Engineer: What is the target, and where on it does the binder go?

Analyst: It is a YbaB/EbfC family DNA-binding protein from Micromonosporaceae, possibly one domain of it. The site is mostly helical. Its Met31, Met34, Leu38, Met103 and Leu117 offer greasy surface, while Lys26, Arg28, Arg59 and Arg61 bring positive charge.

Target: MAQRSDRDANWALRERFAQVHDQYNKLRSGMGEMQAKLHAYRATEKSRDGLIKVQVDARGRLVKVDLEPAALRSYSATGLAEEITRVAAQASEAAGAGVTAIMAEVMPADSGAMSFLRTNDMNDLLKRHDDIMDYRPETRDER

Engineer: The binder is a 64-residue minibinder with three helices.

Starting binder: MRSFEERFESAAEFLIKALRRRGISAEEAALILYVAFWAASDDDDEDDDELEEFFLRLYERLQR

Predicted starting complex, target first:
Amino acid sequence: MAQRSDRDANWALRERFAQVHDQYNKLRSGMGEMQAKLHAYRATEKSRDGLIKVQVDARGRLVKVDLEPAALRSYSATGLAEEITRVAAQASEAAGAGVTAIMAEVMPADSGAMSFLRTNDMNDLLKRHDDIMDYRPETRDER
Amino acid sequence: MRSFEERFESAAEFLIKALRRRGISAEEAALILYVAFWAASDDDDEDDDELEEFFLRLYERLQR
């Protein structure tokens, strides 16, 4: 009697664990695929005259700046620096969109997660995370 | 003192639960937060495998 009841409970528990294990493996595979795509991602932008080309990675960090020789004739030093900065900001913004597109490749197209990402709520969530991480009341060790 | 990992885990758990209240699956929430934390890192030396393992362990714990 009790042994049969324990067997039924154990079977249900084992089935639940198998289900979670399968979902864990899918998540691990999806994270690995996303990681590889993020590492390989590059965003490239050009100035309007095409003389300046800037490439950034998925974090928006500068990877490369290419200047046509005509750029050195067409821009003052200050003007060139300003235009490189503007094109780099443009590339960084494109990288944000590229990361969202990579996430869309891993997630179902009609998922609530993709709808959430389009609302830009991530900044609010990260700000709350920063507030929690910075707050620390004093406590004694319990050991 | 409490460890950085304990505070980090508490914040990540809070954020996952907030996303789940919006109808986002735990799997999708873990992926979103992995990317957000990865993107917020300025440090090229950060171990992507370590961040991945953290969110996988957190996901597994929350499913129990």

Analyst: Its predicted placement on the target is uncertain, so its contacts can't be read yet. Structures and outcomes here are all computed, with each modelled complex judged at its interface; nothing is measured.

Engineer: The first mutant has Tyr34→Leu in helix 2 and Gln63→Arg in helix 3. How does it fare?

Analyst: It ranks lower than the starting design, which stays the incumbent. Neither model gives a reliable placement, so contacts can't explain the drop. Leucine lacks tyrosine's polar hydroxyl and arginine adds positive charge; either might matter.

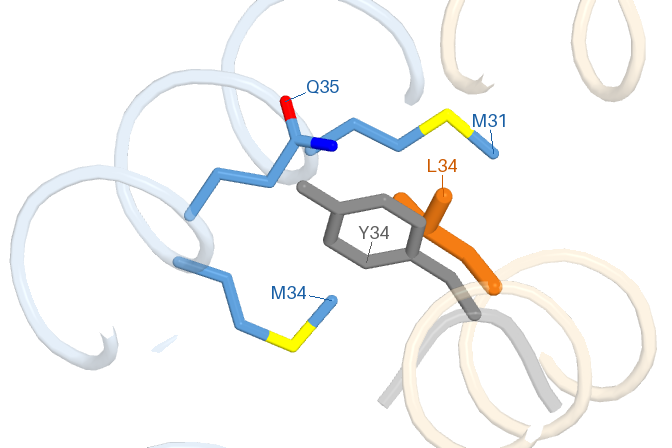
Close-up of Tyr34→Leu, with the old side chain gray, the new one orange, and target residues Met31, Met34 and Gln35 blue. Throughout, dashed lines are the polar contacts of just the one model drawn; a bond that most other predictions lack is treated as absent in the text.

Engineer: Now Arg2→Glu, in the loop before helix 1, with Asp49→Glu in helix 3?

Analyst: The calculation sees practically no difference, and the incumbent stays. The first replacement reverses a charge and the second keeps one, but with both placements unsettled, the contacts don't show why the sum is neutral.

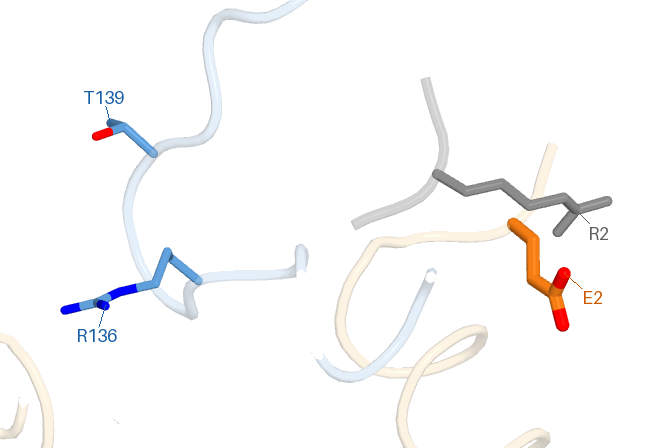
Close-up of Arg2→Glu with target residues Arg136 and Thr139.

Engineer: What about Met1→Ser at the start of the chain and Leu56→Arg in helix 3?

Analyst: Predicted affinity falls, so this mutant is dropped. There are still no dependable contacts to compare. Both replacements swap a greasy side chain for a polar or charged one, which may cost burial.

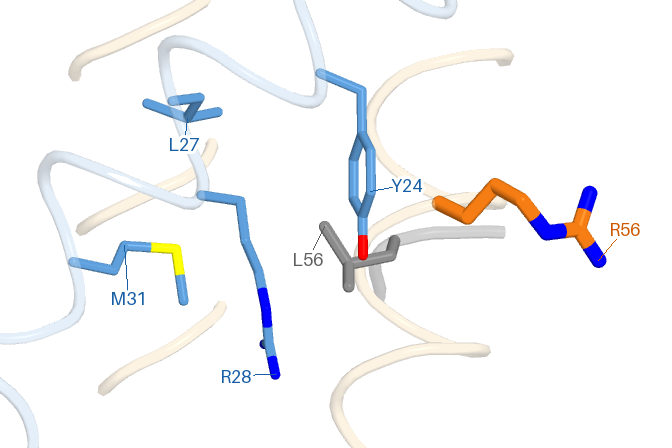
Close-up of Leu56→Arg with target residues Tyr24, Leu27, Arg28 and Met31.

Engineer: Next, Arg22→Tyr at the end of helix 1, and Tyr34→Met in helix 2.

Analyst: The modelled interaction gets weaker, and the starting design remains the incumbent. Position 34 has now lost its tyrosine in two disfavored mutants, each time alongside another replacement. That is a hint that its aromatic, polar character helps, not proof.

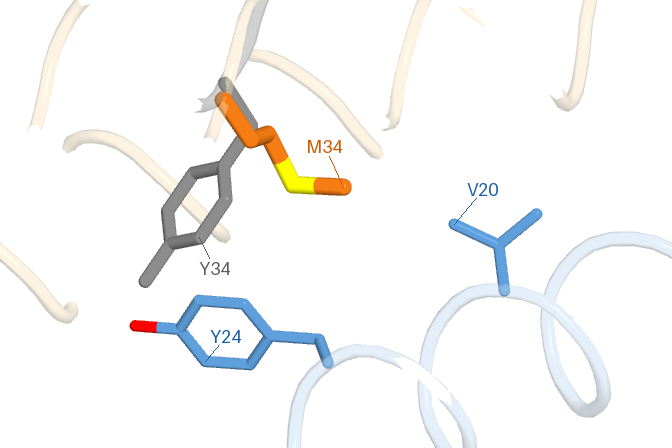
Close-up of Tyr34→Met, the old binder laid onto the new pose, with target residues Val20 and Tyr24.

Engineer: Then three at once: Val35→Leu in helix 2, Asp44→Tyr in the loop after it, and Asp48→Ser in helix 3.

Analyst: That mutant is disfavored by the calculation and goes no further. Two negative charges disappear, which could matter beside a target with several arginines, but no trustworthy contacts back that up.

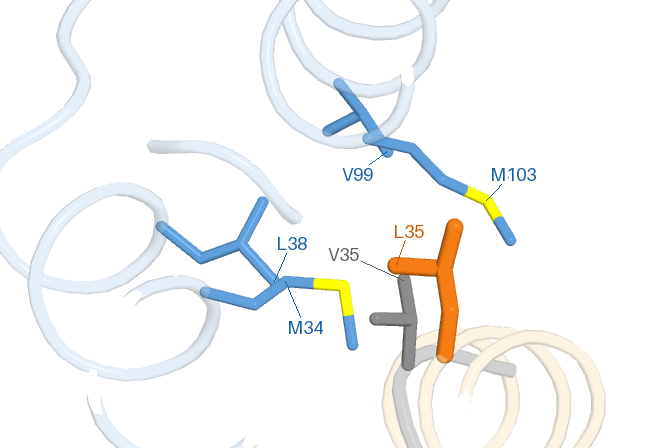
Close-up of Val35→Leu with target residues Met34, Leu38, Val99 and Met103.

Engineer: Asp48→Ser again, this time with Trp38→Gln in helix 2?

Analyst: It ranks lower too, and the incumbent holds. Glutamine gives up tryptophan's large aromatic surface, a plausible cost, though the loss of Asp48's charge can't be separated from it.

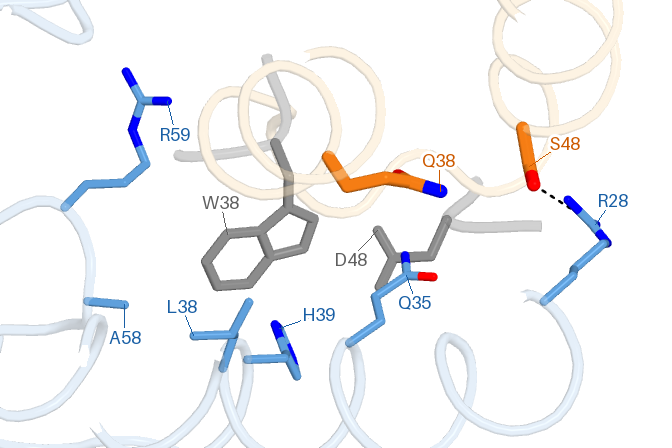
Close-up of Trp38→Gln and Asp48→Ser with target residues Arg28, Gln35, Leu38, His39, Ala58 and Arg59.

Engineer: And Phe37→His in helix 2 with Asp48→Pro in helix 3?

Analyst: The modelled interface deteriorates, so nothing is carried forward. Proline tends to disrupt helices, and histidine is more polar than phenylalanine. Either could contribute; the uncertain models can't say which.

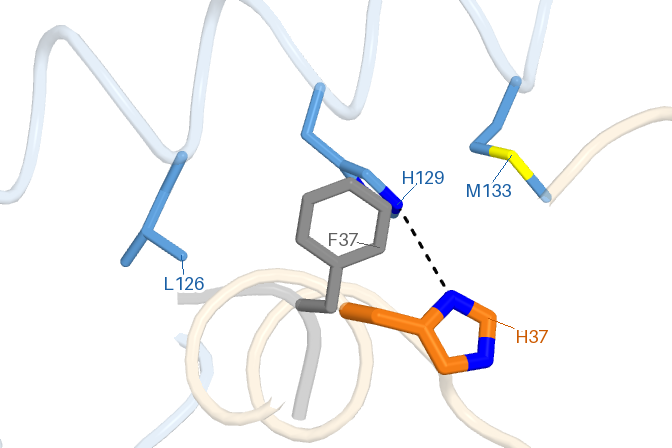
Close-up of Phe37→His with target residues Leu126, His129 and Met133.

Engineer: Ile24→Met, in the loop between helices 1 and 2, plus Ala30→Lys in helix 2?

Analyst: Predicted affinity falls again, and the starting design is still the incumbent. Lysine is far bulkier than alanine and positively charged, which may suit a packed surface poorly, but there is no reliable contact to confirm it.

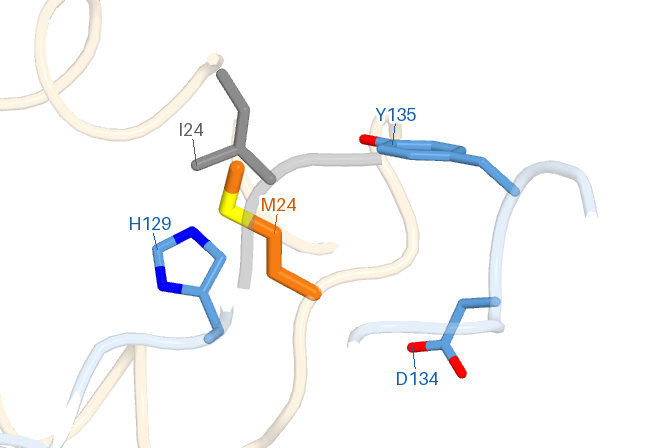
Close-up of Ile24→Met, the old binder laid onto the new pose, with target residues His129, Asp134 and Tyr135.

Engineer: Now Ala39→Leu near the end of helix 2, and Asp43→Pro in the loop that follows.

Analyst: This one ranks higher and becomes the incumbent. Its placement is also clear enough to read: Leu39 lies against the target's Arg59 and Val99, and Pro43 against Arg59 and Arg61. Leucine's extra greasy surface probably helps, but the two replacements aren't tested apart.

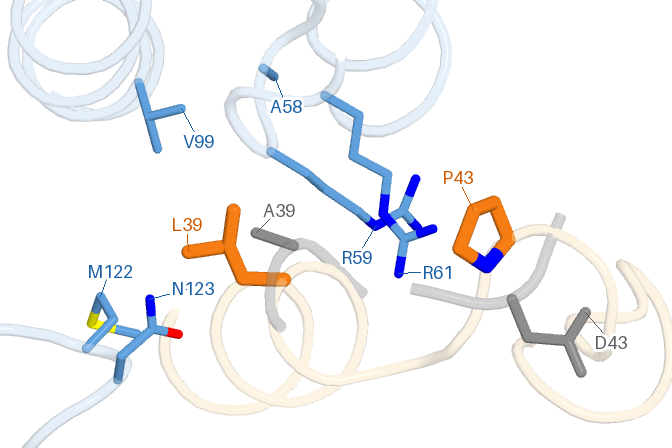
Close-up of Ala39→Leu and Asp43→Pro, the old binder laid onto the new pose, with target residues Ala58, Arg59, Arg61, Val99, Met122 and Asn123.

Engineer: On that background, Arg7→Ser in helix 1, Val35→Gln in helix 2 and Tyr59→Phe in helix 3?

Analyst: The modelled interaction becomes much weaker, and the incumbent stays. Before, Arg7 forms a salt bridge with the target's Asp130, Val35 rests on Met34 and Met103, and Tyr59 touches Leu27. The mutant has no settled placement. Serine can't replace arginine's charge, and glutamine is a polar match for two methionines, so either may hurt.

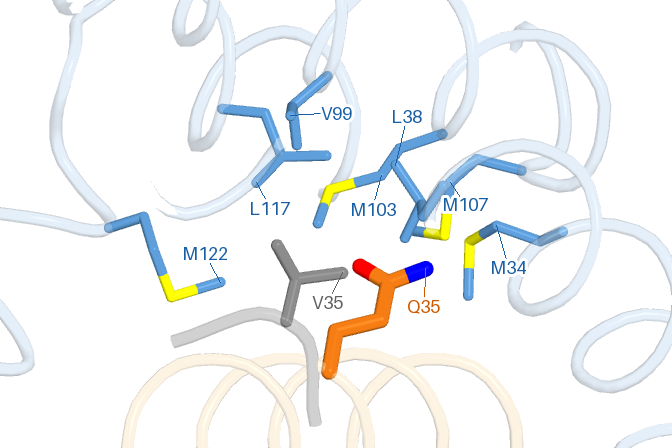
Close-up of Val35→Gln with target residues Met34, Leu38, Val99, Met103, Met107, Leu117 and Met122.

Engineer: Arg7→Val, then, with Leu19→Ser, both in helix 1?

Analyst: It is disfavored, and the incumbent is unchanged. Arg7's salt bridge with Asp130 and Leu19's packing against Phe116 are no longer seen with any confidence. Valine has no charge to offer Asp130, and serine is small and polar beside a phenylalanine, so both losses are plausible causes.

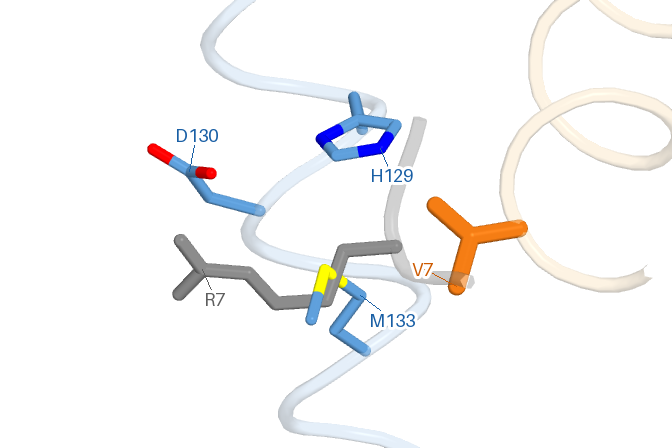
Close-up of Arg7→Val with target residues His129, Asp130 and Met133.

Engineer: What do Arg22→Glu at the end of helix 1 and Glu28→Asp in helix 2 do together?

Analyst: The modelled interface improves, and this mutant is the new incumbent. Arg22 gives up its contact with Phe116, and Glu22 has no lasting one in its place. Asp28 keeps Glu28's contact with Ala113 and adds Met107. Elsewhere, Asp48 gains a hydrogen bond to His39 while Ile24 loses Gly112. The shorter acid may simply fit better, but the gain belongs to the pair.

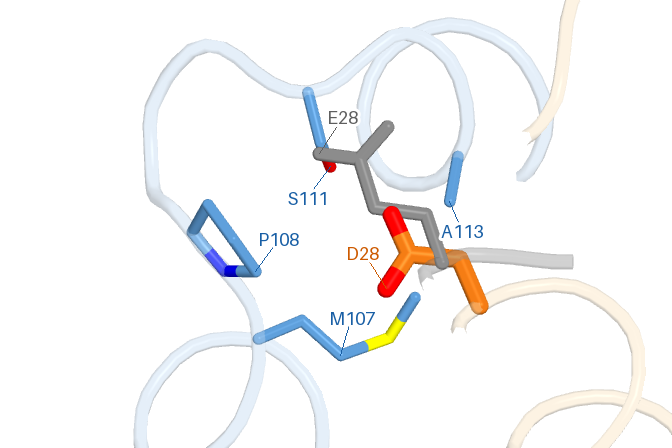
Close-up of Glu28→Asp with target residues Met107, Pro108, Ser111 and Ala113.

Engineer: Next come Ile32→Tyr and Leu39→Gln, both in helix 2.

Analyst: Predicted affinity drops sharply, so the incumbent stands. Ile32 sits among Met103, Met107, Ala113, Leu117 and Met122, and Leu39 against Arg59 and Val99; the mutant's placement is too uncertain to show what replaces them. Tyrosine is probably too big and polar for Ile32's greasy surroundings, and glutamine gives up leucine's greasy surface.

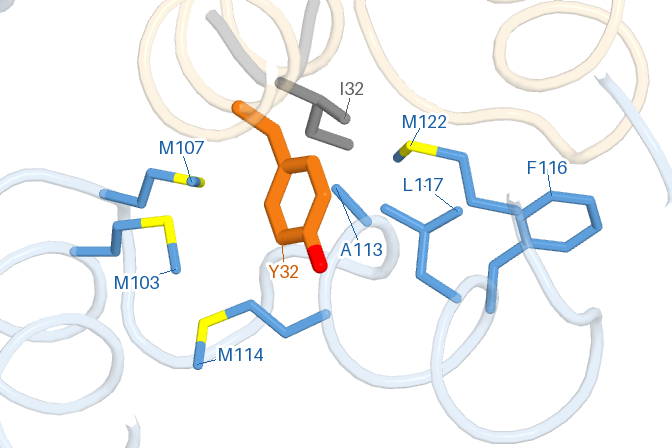
Close-up of Ile32→Tyr with target residues Met103, Met107, Ala113, Met114, Phe116, Leu117 and Met122.

Engineer: Tyr59→Phe returns, now with Glu27→Val in helix 2.

Analyst: It ranks higher and takes over as incumbent. Glu27 only grazes Gln23 and Leu27, whereas Val27 packs against both and Lys26. Phe59 loses the tyrosine's hydrogen bond to Gln23 but still packs there, and on Tyr24 and Leu27. Greasy side chains seem to suit this patch. Small contacts also appear from Leu31 to Gly30, Tyr34 to Met34 and Asp48 to His39.

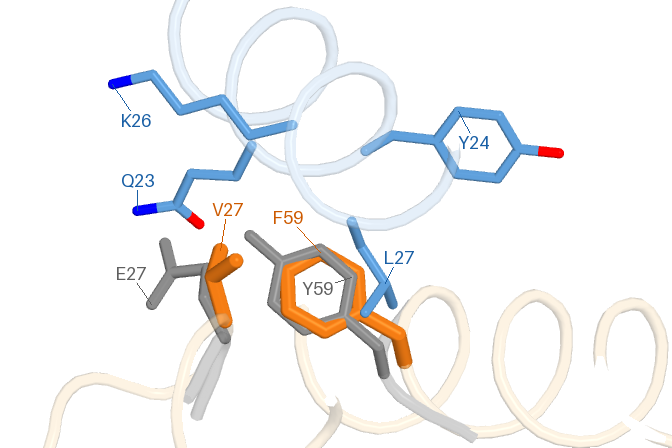
Close-up of Glu27→Val and Tyr59→Phe with target residues Gln23, Tyr24, Lys26 and Leu27.

Engineer: Three more: Phe14→Ser in helix 1, Leu33→Ala in helix 2 and Asp42→Pro in the loop between helices 2 and 3.

Analyst: The calculation favors this mutant, which replaces the incumbent. Ser14 hydrogen-bonds to His129, where Phe14 has no lasting contact; Leu33's faint touch on Leu125 goes; and Pro42 trades a salt bridge with Arg61 for light contact with Arg59 and Arg61. Leu39 gains Met122, while Tyr34 loses Met34, and Ser41 and Pro43 lose Arg59. The new polar contact may help, but no single replacement can be credited.

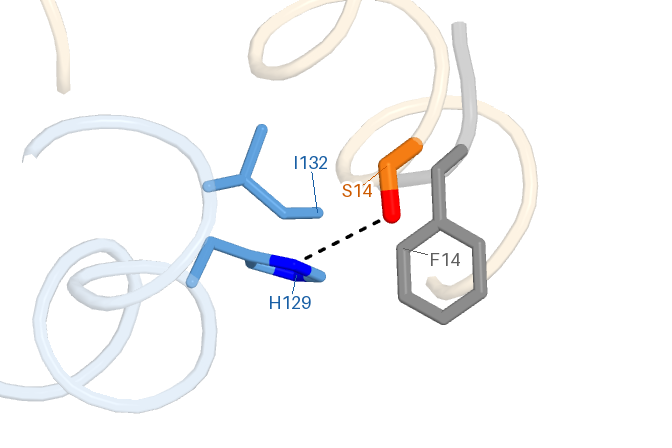
Close-up of Phe14→Ser with target residues His129 and Ile132.

Engineer: And Val35→Met in helix 2 with Leu56→Trp in helix 3?

Analyst: The modelled interaction weakens greatly, and the incumbent is kept. Met35 holds all of Val35's contacts, with Met34, Leu38, Met103 and Met122, and adds Val99. Trp56 keeps only Tyr24, losing Leu27, Arg28 and Met31, perhaps because it is too bulky. Asp48 gains a salt bridge with Arg59, but Asp28 loses Met107 and Leu39 loses Arg59 and Met122.

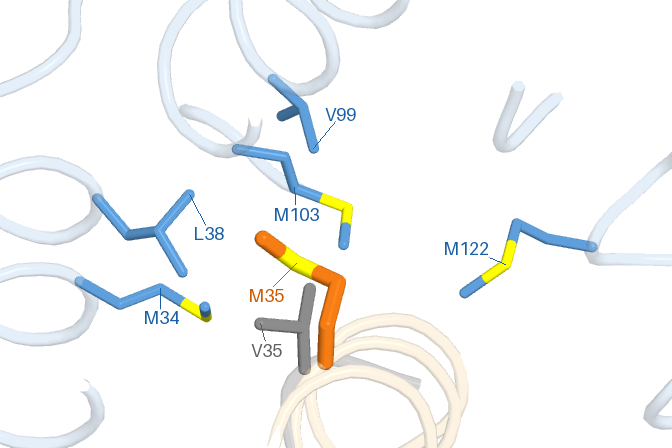
Close-up of Val35→Met with target residues Met34, Leu38, Val99, Met103 and Met122.

Engineer: So which design comes out on top?

Analyst: The one with Ser14, Ala33 and Pro42, which also carries Leu39, Pro43, Glu22, Asp28, Val27 and Phe59. It ranks far above the start, and its predicted placement is confident. Whether it really binds is unknown.

Best design: MRSFEERFESAAESLIKALRREGISAVDAALIAYVAFWLASPPDDEDDDELEEFFLRLFERLQR

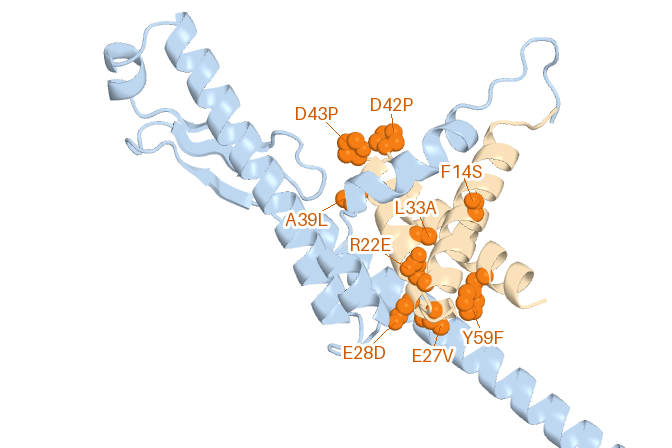
The whole complex, target pale blue and binder pale orange, with side chains that differ from the start as orange spheres.

Engineer: What does this target want from a binder?

Analyst: The predictions favor a greasy helix 2. Ile32 and Val35 face the target's methionines, Leu39 reaches Arg59, Val99 and Met122, and Val27 covers Gln23, Lys26 and Leu27. Medium-sized, nonpolar side chains look best there. Trp38 also belongs, packing on Leu38, His39, Ala58 and Arg59.

From helix 3, Leu56 and Phe59 add greasy contacts around Leu27, while Asp45 and Asp48 hydrogen-bond to His39. In helix 1, Leu19 meets Phe116 and Ser14 meets His129.

Engineer: And what should a designer avoid?

Analyst: Polar replacements at 35 and 39, tyrosine at 32, and arginine or tryptophan at 56 all appear in disfavored mutants. So does every replacement tried at 48, and even leucine or methionine at 35. Each came with other changes, so these are cautions, not isolated effects. Arg7 is less clear: both its replacements rank lower, yet its salt bridge is absent from the best design's interface. Phenylalanine at 59 appears in both a much weaker and a stronger mutant, so its company matters.